# Nanobody design against ribosomal protein uL29

The target is bacterial large ribosomal subunit protein uL29.

Target sequence: MKLTAKELREFTDKELEQKLYELKEELFNLNFRKVTSHLEDTSVIKKTKKNIARVLTVMRERELEEVNSEKE

Starting nanobody, numbered sequentially along the chain: QVQLVESGGGLVQAGDSLRLSCAASGRIGSIIATGWFRQALGKEREFVAVILEGSGKIYYTDSVKGRFTISRDNAKNTVYLQMNSLKPEDTAVYYCARESFDSAPGDVPLGSFDYWGQGTQVTVSS

Backbone model:
């Protein structure tokens, strides 16, 4: 499932953290299935890594916005 | 800093039961997964059971399905492996492992487990 940055920017900080946890758990699940030979289609691993990267990007954008606001 | 301590191993006869415990000490953040592994003499370490802490999904290796049960006591931060109908083939050192939320995923062949216990010996005589 693809998550867009636009959709993620509508999430609260708590929702982003929860999504990150869910994605990391899913990535662990997929890697575990791959190692134990219960996963034949590995393209889902790449998709999950991309979704993690998207969540992290949005979280970093918010951190930068917060820092800039506090300098003033 | 997390330490994992396994207990409950011992010498038993075929058909007996044992319950292994994995207690964590130290400050633990969010946990992704907890698992049990075993290593018999002269063999590679193998997966036995794992629980995904968020979803509650559980996996077992085929040779223990129906005999072993992984469970958890949240109040004591302890994970258990109930081992029923033990066979001589189950003889091994049993290890507990945990993957934390803060860990880099996918860096280790066994599903990125960051923390390992020192192991507890289980010996099943025929």

All structures and changes in binding described here are predictions, not measurements.

## Round 1: S30N, I32Y, S55E, G106S

With these four swaps in the nanobody, computed binding goes down. Originally, binder Ile32 in CDR1 lies against target Tyr21, Lys24, Glu25 and Phe28, and the backbone of binder Ser55 hydrogen-bonds to target Glu25. The variant has no reliable pose, so crowding by tyrosine or repulsion between glutamates can only be guesses. The starting design remains the incumbent, the best so far.

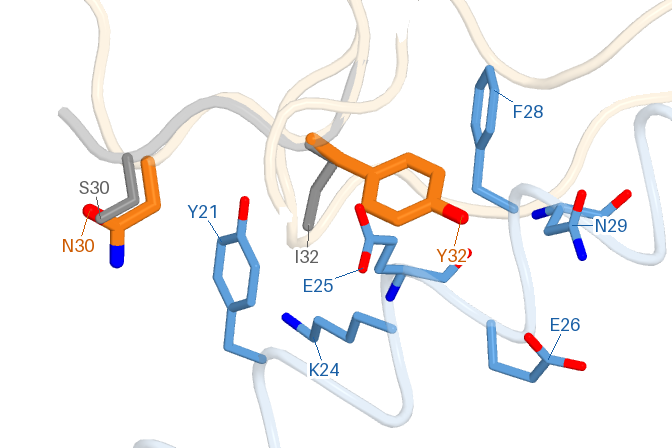
I32Y and S30N laid onto the earlier pose near target Tyr21, Lys24, Glu25 and Phe28, with old side chains gray, new ones orange and target residues blue. Only one of the repeated predictions is pictured each time, with dashes for its possible hydrogen bonds; the text counts only contacts that most of the models share.

## Round 2: F101L

F101L leaves predicted affinity about the same and is not kept. Like phenylalanine, leucine at this CDR3 position touches target Leu20 and Tyr21 and keeps a backbone hydrogen bond to Lys24. It also reaches target Glu17. Contact with target Phe28 passes from CDR1 to CDR2, and binder Glu99 gains a salt bridge to target Lys24. The aromatic ring appears dispensable here.

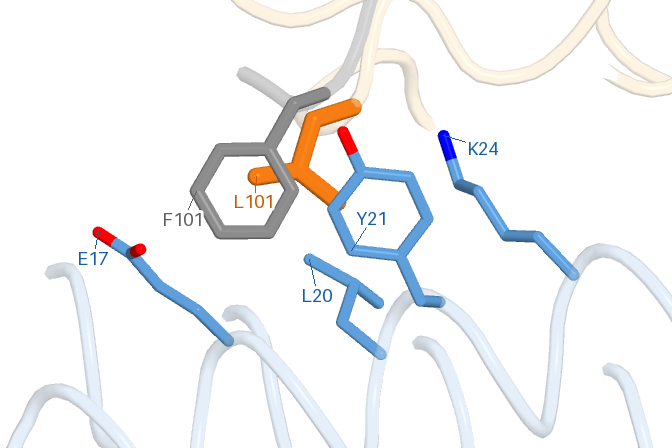
F101L beside target Glu17, Leu20, Tyr21 and Lys24, with the old binder laid onto the new pose.

## Round 3: G106D

Computed binding holds steady with G106D, and the incumbent stays. The CDR3 glycine only grazes target Asn31, whereas the aspartate variant makes a backbone hydrogen bond to it. Binder Pro109 also settles against target Phe28 and Asn31. The added contacts bring no clear predicted benefit.

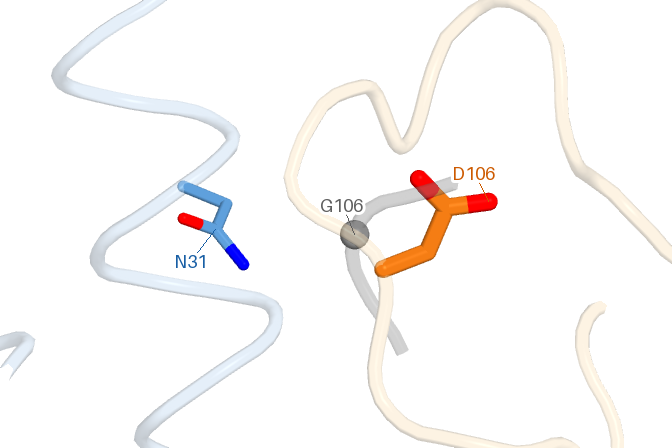
G106D next to target Asn31.

## Round 4: L52F, K57R, F101L, V108T

Predicted affinity rises with this set, which becomes the incumbent. In CDR2, Phe52 keeps leucine's contacts with target Glu25 and Phe28 but not Asn29. Binder Arg57 forms a salt bridge to target Glu25, where lysine only brushed Asn29. In CDR3, Leu101 sits as in round 2, and Thr108 adds a backbone hydrogen bond to target Asn31.

The pose shifts, bringing binder Phe47 and Val50 onto target Phe28 as CDR1 leaves it. Aromatic packing and charge pairing are plausible contributors, but their effects cannot be separated.

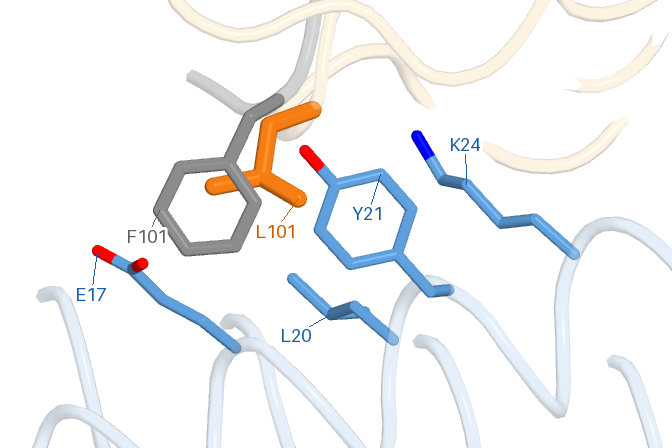
F101L among target Glu17, Leu20, Tyr21 and Lys24, with the old binder superimposed on the new pose.

## Round 5: Y59A, P105R, F113L

Computed binding goes down sharply with these swaps, which are discarded. In the incumbent, Tyr59 hydrogen-bonds to target Glu25 and joins binder Phe113 against target Phe28, while binder Pro105 rests on target Lys49 and Ile52. No dependable pose emerges for the variant. Removing aromatic cover from target Phe28 could be costly, as could placing arginine near a lysine.

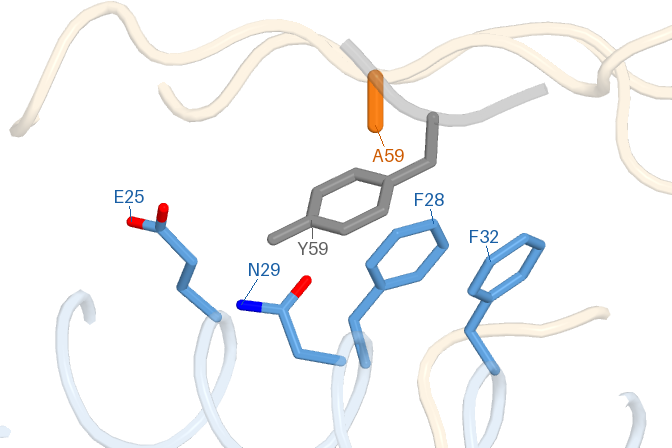
Y59A with target Glu25, Phe28, Asn29 and Phe32.

## Round 6: S55K, S103E, P109K

Together these swaps are predicted to be harmful and are dropped. Binder Ser55 and Ser103 hydrogen-bond to target Glu25 and Lys24 respectively. Their replacements carry complementary charges, yet Lys55 finds no stable partner and Glu103 keeps only a backbone bond. Binder Lys109 gives up proline's packing on target Phe28 and Phe32, and the binder's salt bridges to target Lys24 and Lys49 disappear. Long charged side chains seem a poor substitute for these compact ones.

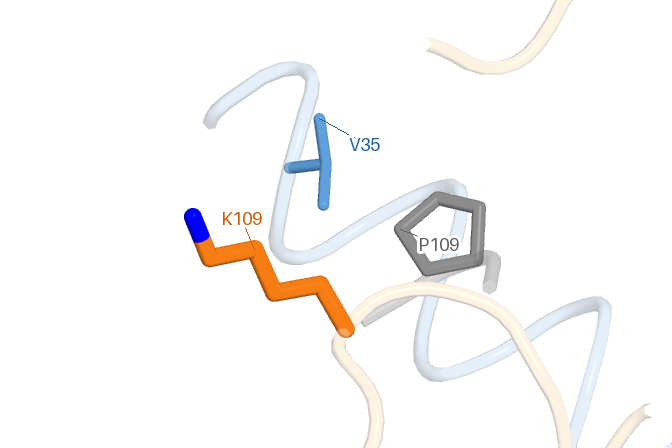
P109K near target Val35, with the old binder laid onto the new pose.

## Round 7: Y59N, L101I, P105T

Predicted affinity is lower for this trio, so the incumbent stands. Binder Asn59 hydrogen-bonds to target Asn29 but lacks tyrosine's packing on Glu25 and Phe28. Binder Ile101, branched closer to the backbone than leucine, keeps target Leu20 while losing Glu17 and Tyr21. Binder Thr105 trades target Lys49 for Leu27, and the Glu99 salt bridge to target Lys24 breaks. Thinner packing may explain the decline.

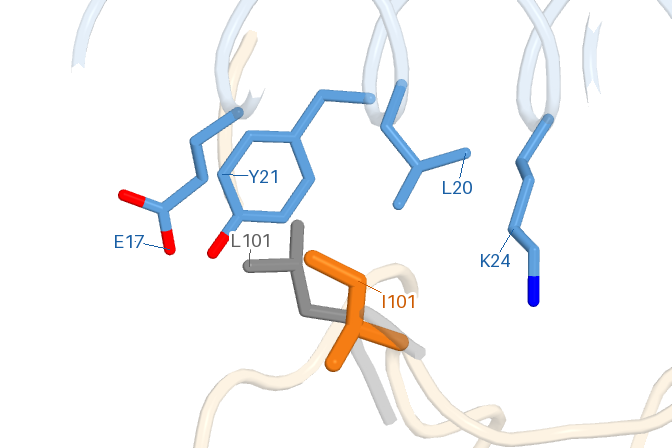
L101I facing target Glu17, Leu20, Tyr21 and Lys24.

## Round 8: D107N

D107N is predicted to be harmless but no improvement, and is not adopted. The CDR3 aspartate's salt bridge to target Lys49 becomes a hydrogen bond, while its backbone bond to target Lys34 survives. A neutral polar group of similar shape apparently serves as well as the charge.

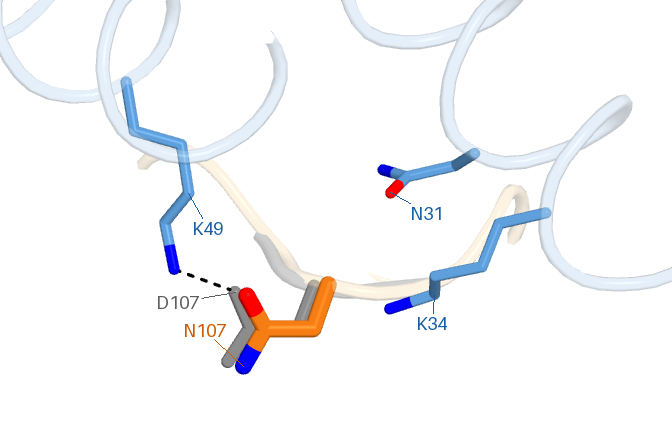
D107N with target Asn31, Lys34 and Lys49.

## Round 9: I32V, G54I, G106S

Computed binding goes up, and all three swaps enter the incumbent. Binder Ile54 packs against target Tyr21, which glycine hardly reached. Binder Val32 preserves isoleucine's contacts with target Tyr21 and Lys24, and binder Ser106 preserves the backbone bond to target Asn31. Binder Ile31 loses its backbone bond to target Tyr21. New hydrophobic cover on that ring is a reasonable explanation, although G54I is not tested alone.

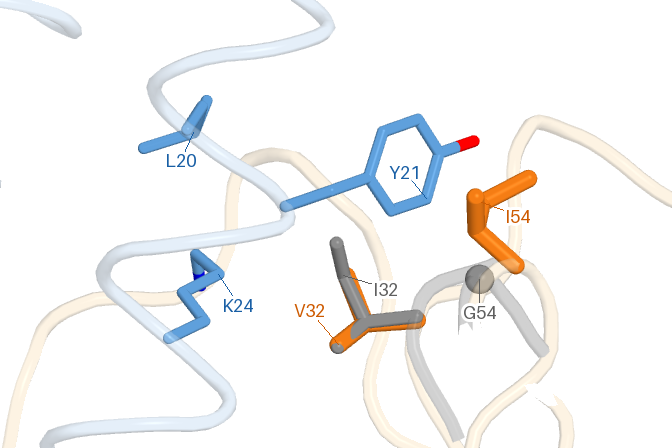
I32V and G54I around target Leu20, Tyr21 and Lys24.

## Round 10: Y59F, E99D, L101F, T108L

Predicted affinity falls steeply with this combination, and it is set aside. Without its hydroxyl, binder Phe59 loses the hydrogen bond to target Glu25, though it packs on Phe28, Asn29 and Phe32. Binder Leu108 loses the backbone bond to target Asn31, and Asp107 its bond to target Lys34. Binder Asp99 still pairs with target Lys24, and Phe101 extends to target Met59. The added hydrophobic contact may not compensate for the lost polar ones.

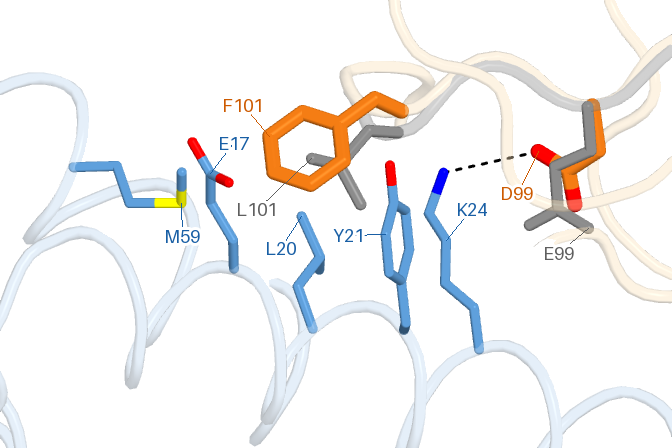
L101F and E99D near target Glu17, Leu20, Tyr21, Lys24 and Met59.

## Round 11: S103D

On its own, S103D is predicted to be harmful, and serine stays. This CDR3 serine engages target Lys24 through both backbone and side chain. Aspartate retains only the backbone bond and forms no salt bridge, and binder Thr108 loses its bond to target Asn31. As with glutamate in round 6, the acid seems unable to reproduce the small hydroxyl's geometry.

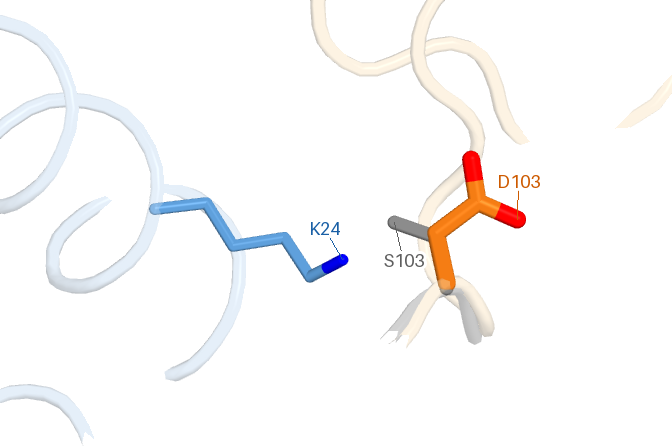
S103D beside target Lys24.

## Round 12: P109I

Predicted affinity is higher with P109I, which joins the incumbent. Both residues touch target Phe28 and Asn31, but isoleucine reaches Phe32 in place of Val35. Binder Tyr59 also moves onto target Phe32 and switches its hydrogen bond from Glu25 to Asn29. Better packing on the target's two phenylalanines probably outweighs the loss of binder Thr108's bond to target Asn31 and binder Phe113's contact with target Phe28.

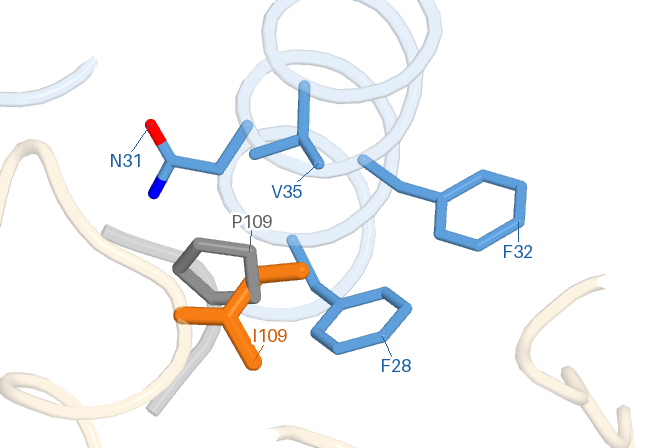
P109I against target Phe28, Asn31, Phe32 and Val35.

## Round 13: S103E, P105V, S106Q, I109W

These CDR3 swaps send computed binding far down and are not retained. Binder Trp109 adds contact with target Val35, and Val105 with target Leu27. However, binder Glu103 loses serine's side-chain bond to target Lys24, and Gln106 loses the backbone bond to target Asn31. The Glu99 salt bridge and Asp107's bond to target Lys34 also go. The bulkier loop may no longer line up its polar groups with the target helix.

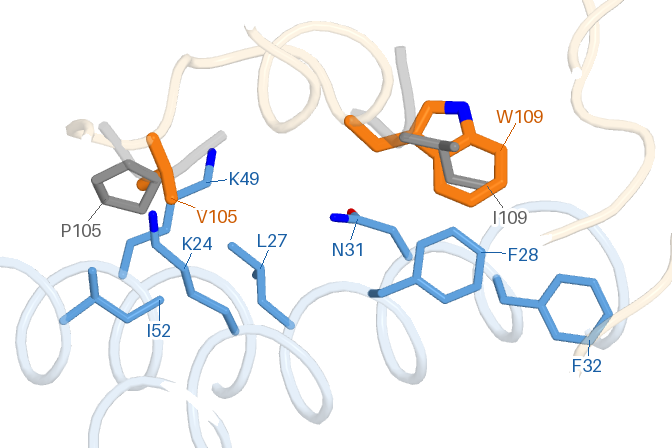
I109W and P105V with target Lys24, Leu27, Phe28, Asn31, Phe32, Lys49 and Ile52.

## Round 14: P105Y

Predicted affinity falls with P105Y, so proline is kept. Tyrosine touches the same target residues, Lys49 and Ile52, and the contacts do not explain the drop. One possibility is that proline's ring holds CDR3 in a favorable shape.

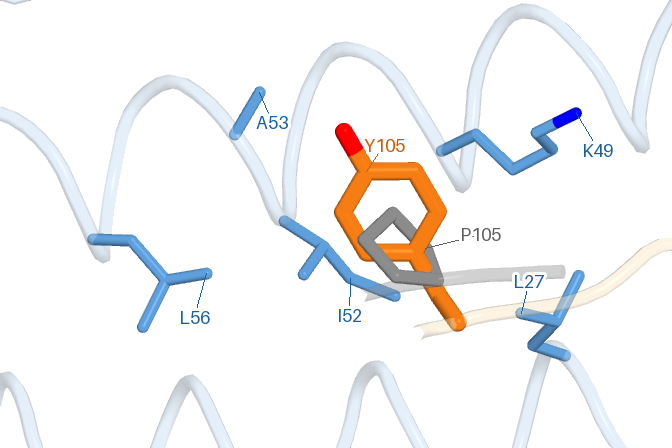
P105Y near target Leu27, Lys49, Ile52, Ala53 and Leu56.

## Round 15: F52Y, I54W, E99D, L101Q

Computed binding goes down for this group, leaving the incumbent unchanged. Binder Tyr52 and Asp99 keep their predecessors' contacts, and Trp54 adds target Gln18 to Tyr21. Binder Gln101 loses target Glu17 and puts a polar amide against Leu20 and Tyr21, while binder Tyr59 leaves target Phe32. Either of those last changes could weaken hydrophobic packing, but neither is isolated.

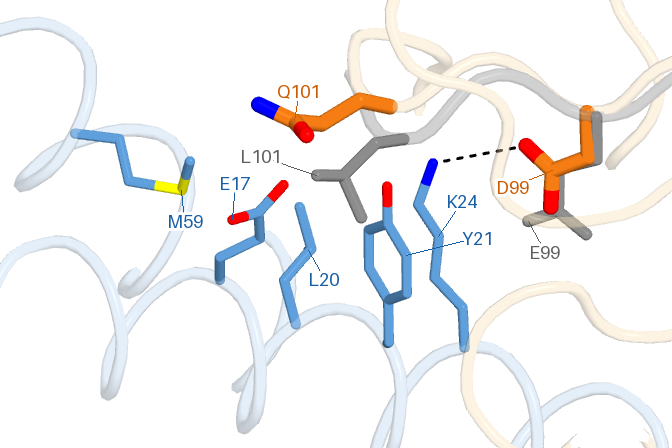
L101Q and E99D beside target Glu17, Leu20, Tyr21, Lys24 and Met59.

## Round 16: F52H, D107E, I109W

Predicted affinity is much lower with these three, and none is carried forward. Binder His52 still meets target Glu25 and Phe28, with a more polar ring. Binder Glu107 makes a salt bridge to target Lys49 and touches Ile45, but surrenders the backbone bond to Lys34. Binder Trp109 trades target Asn31 for Val35. As in round 13, a large predicted loss accompanies tryptophan here and a broken link to target Lys34, though other swaps share any blame.

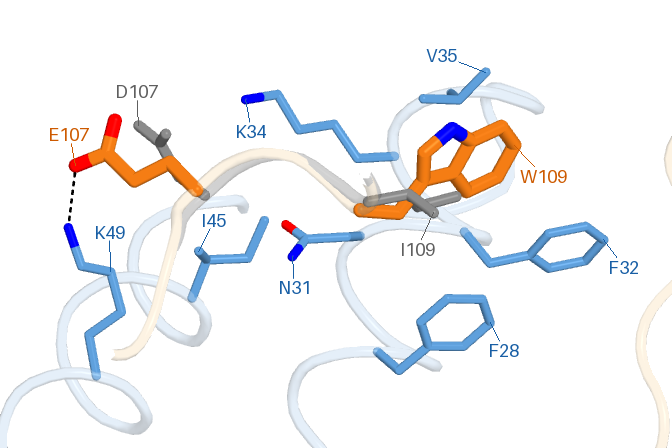
D107E and I109W with target Phe28, Asn31, Phe32, Lys34, Val35, Ile45 and Lys49.

## Round 17: P105D

P105D is predicted to be harmful and is dropped. Aspartate gains a salt bridge to target Lys24 and touches Leu27 as well as Lys49 and Ile52. Meanwhile, binder Ser100 and Leu101 lose their backbone bonds to target Lys24. The new charge may draw the lysine away from the loop backbone. With round 14, this suggests that proline contributes shape as well as contact.

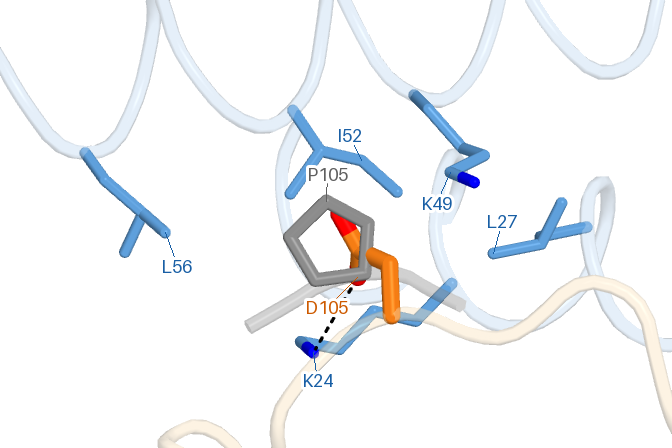
P105D among target Lys24, Leu27, Lys49, Ile52 and Leu56.

## Round 18: S55H, L101H, D102F, T108Q

With this set, predicted affinity falls and the incumbent holds. Binder His55 loses serine's hydrogen bond to target Glu25, and His101 keeps target Leu20 but not Glu17 or Tyr21. Binder Phe102 and Gln108 remain marginal to the interface, like the residues they replace. A new bond from binder Ser30 to target Glu17 apparently cannot offset the losses.

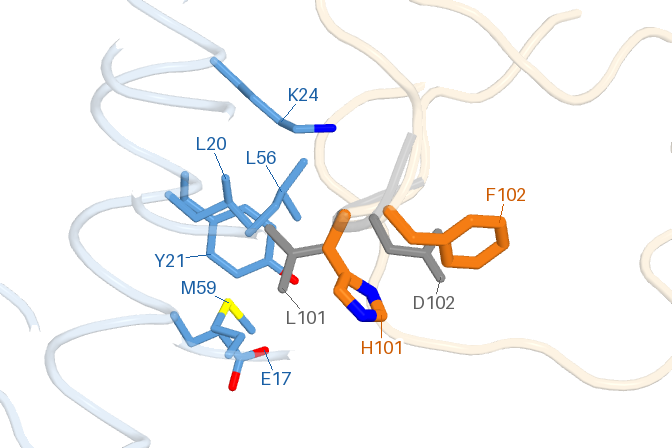
L101H and D102F near target Glu17, Leu20, Tyr21, Lys24, Leu56 and Met59.

## Round 19: S30R, I31V, L101Y, I109Y

Computed binding goes down heavily with these swaps, which are discarded. In CDR1, Arg30 forms salt bridges to target Glu17 and Glu63, and Val31 makes a backbone bond to target Tyr21. However, binder Tyr101 exchanges target Glu17 and Tyr21 for Met59. Binder Tyr109 adds target Val35, while binder Tyr59 slips off target Phe32. Disturbed central packing may cost more than the peripheral salt bridges return.

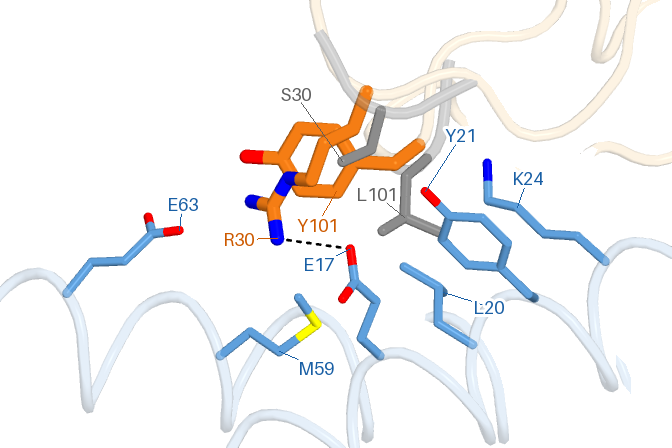
L101Y and S30R with target Glu17, Leu20, Tyr21, Lys24, Met59 and Glu63.

## The final design

The best design is the incumbent from round 12, carrying I32V, L52F, G54I, K57R, F101L, G106S, V108T and P109I. Its predicted affinity is far higher than the starting nanobody's, and its interface is modelled with confidence.

Final sequence: QVQLVESGGGLVQAGDSLRLSCAASGRIGSIVATGWFRQALGKEREFVAVIFEISGRIYYTDSVKGRFTISRDNAKNTVYLQMNSLKPEDTAVYYCARESLDSAPSDTILGSFDYWGQGTQVTVSS

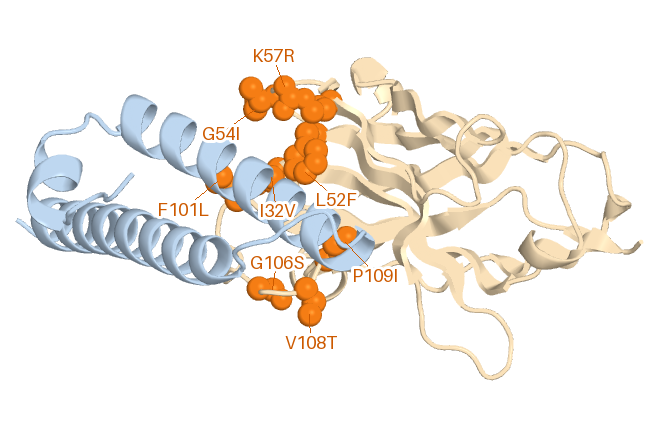
The whole final complex, with the target pale blue, the binder pale orange and side chains that differ from the start as orange spheres.

## What uL29 wants from a binder

The predictions favor hydrophobic cover along the target helix that carries Tyr21, Phe28 and Phe32. Binder Phe47, Val50, Phe52, Tyr59 and Ile109 gather around target Phe28, with Phe47, Tyr59 and Ile109 also covering Phe32. Isoleucine at binder position 109 is the only swap predicted to help on its own. Binder Val32, Ile54 and Leu101 cover target Tyr21, and phenylalanine does about as well as leucine at 101 in the starting design.

Around this packing, the favored polar groups are binder Ser55 and Arg57 for target Glu25, and binder Glu99 and Ser103 for target Lys24. The CDR3 backbone bonds to target Lys24, Asn31 and Lys34. Proline is preferred at binder position 105, against target Lys49 and Ile52, while 107 tolerates aspartate or asparagine.

The predictions most directly discourage aspartate at binder position 103 and tyrosine or aspartate at 105. Evidence from combined swaps also argues against replacing binder Tyr59 or Ser55, polar side chains at 101, and lysine or large aromatics at 109. An extra salt bridge is not expected to help when it comes at the expense of existing packing or backbone hydrogen bonds.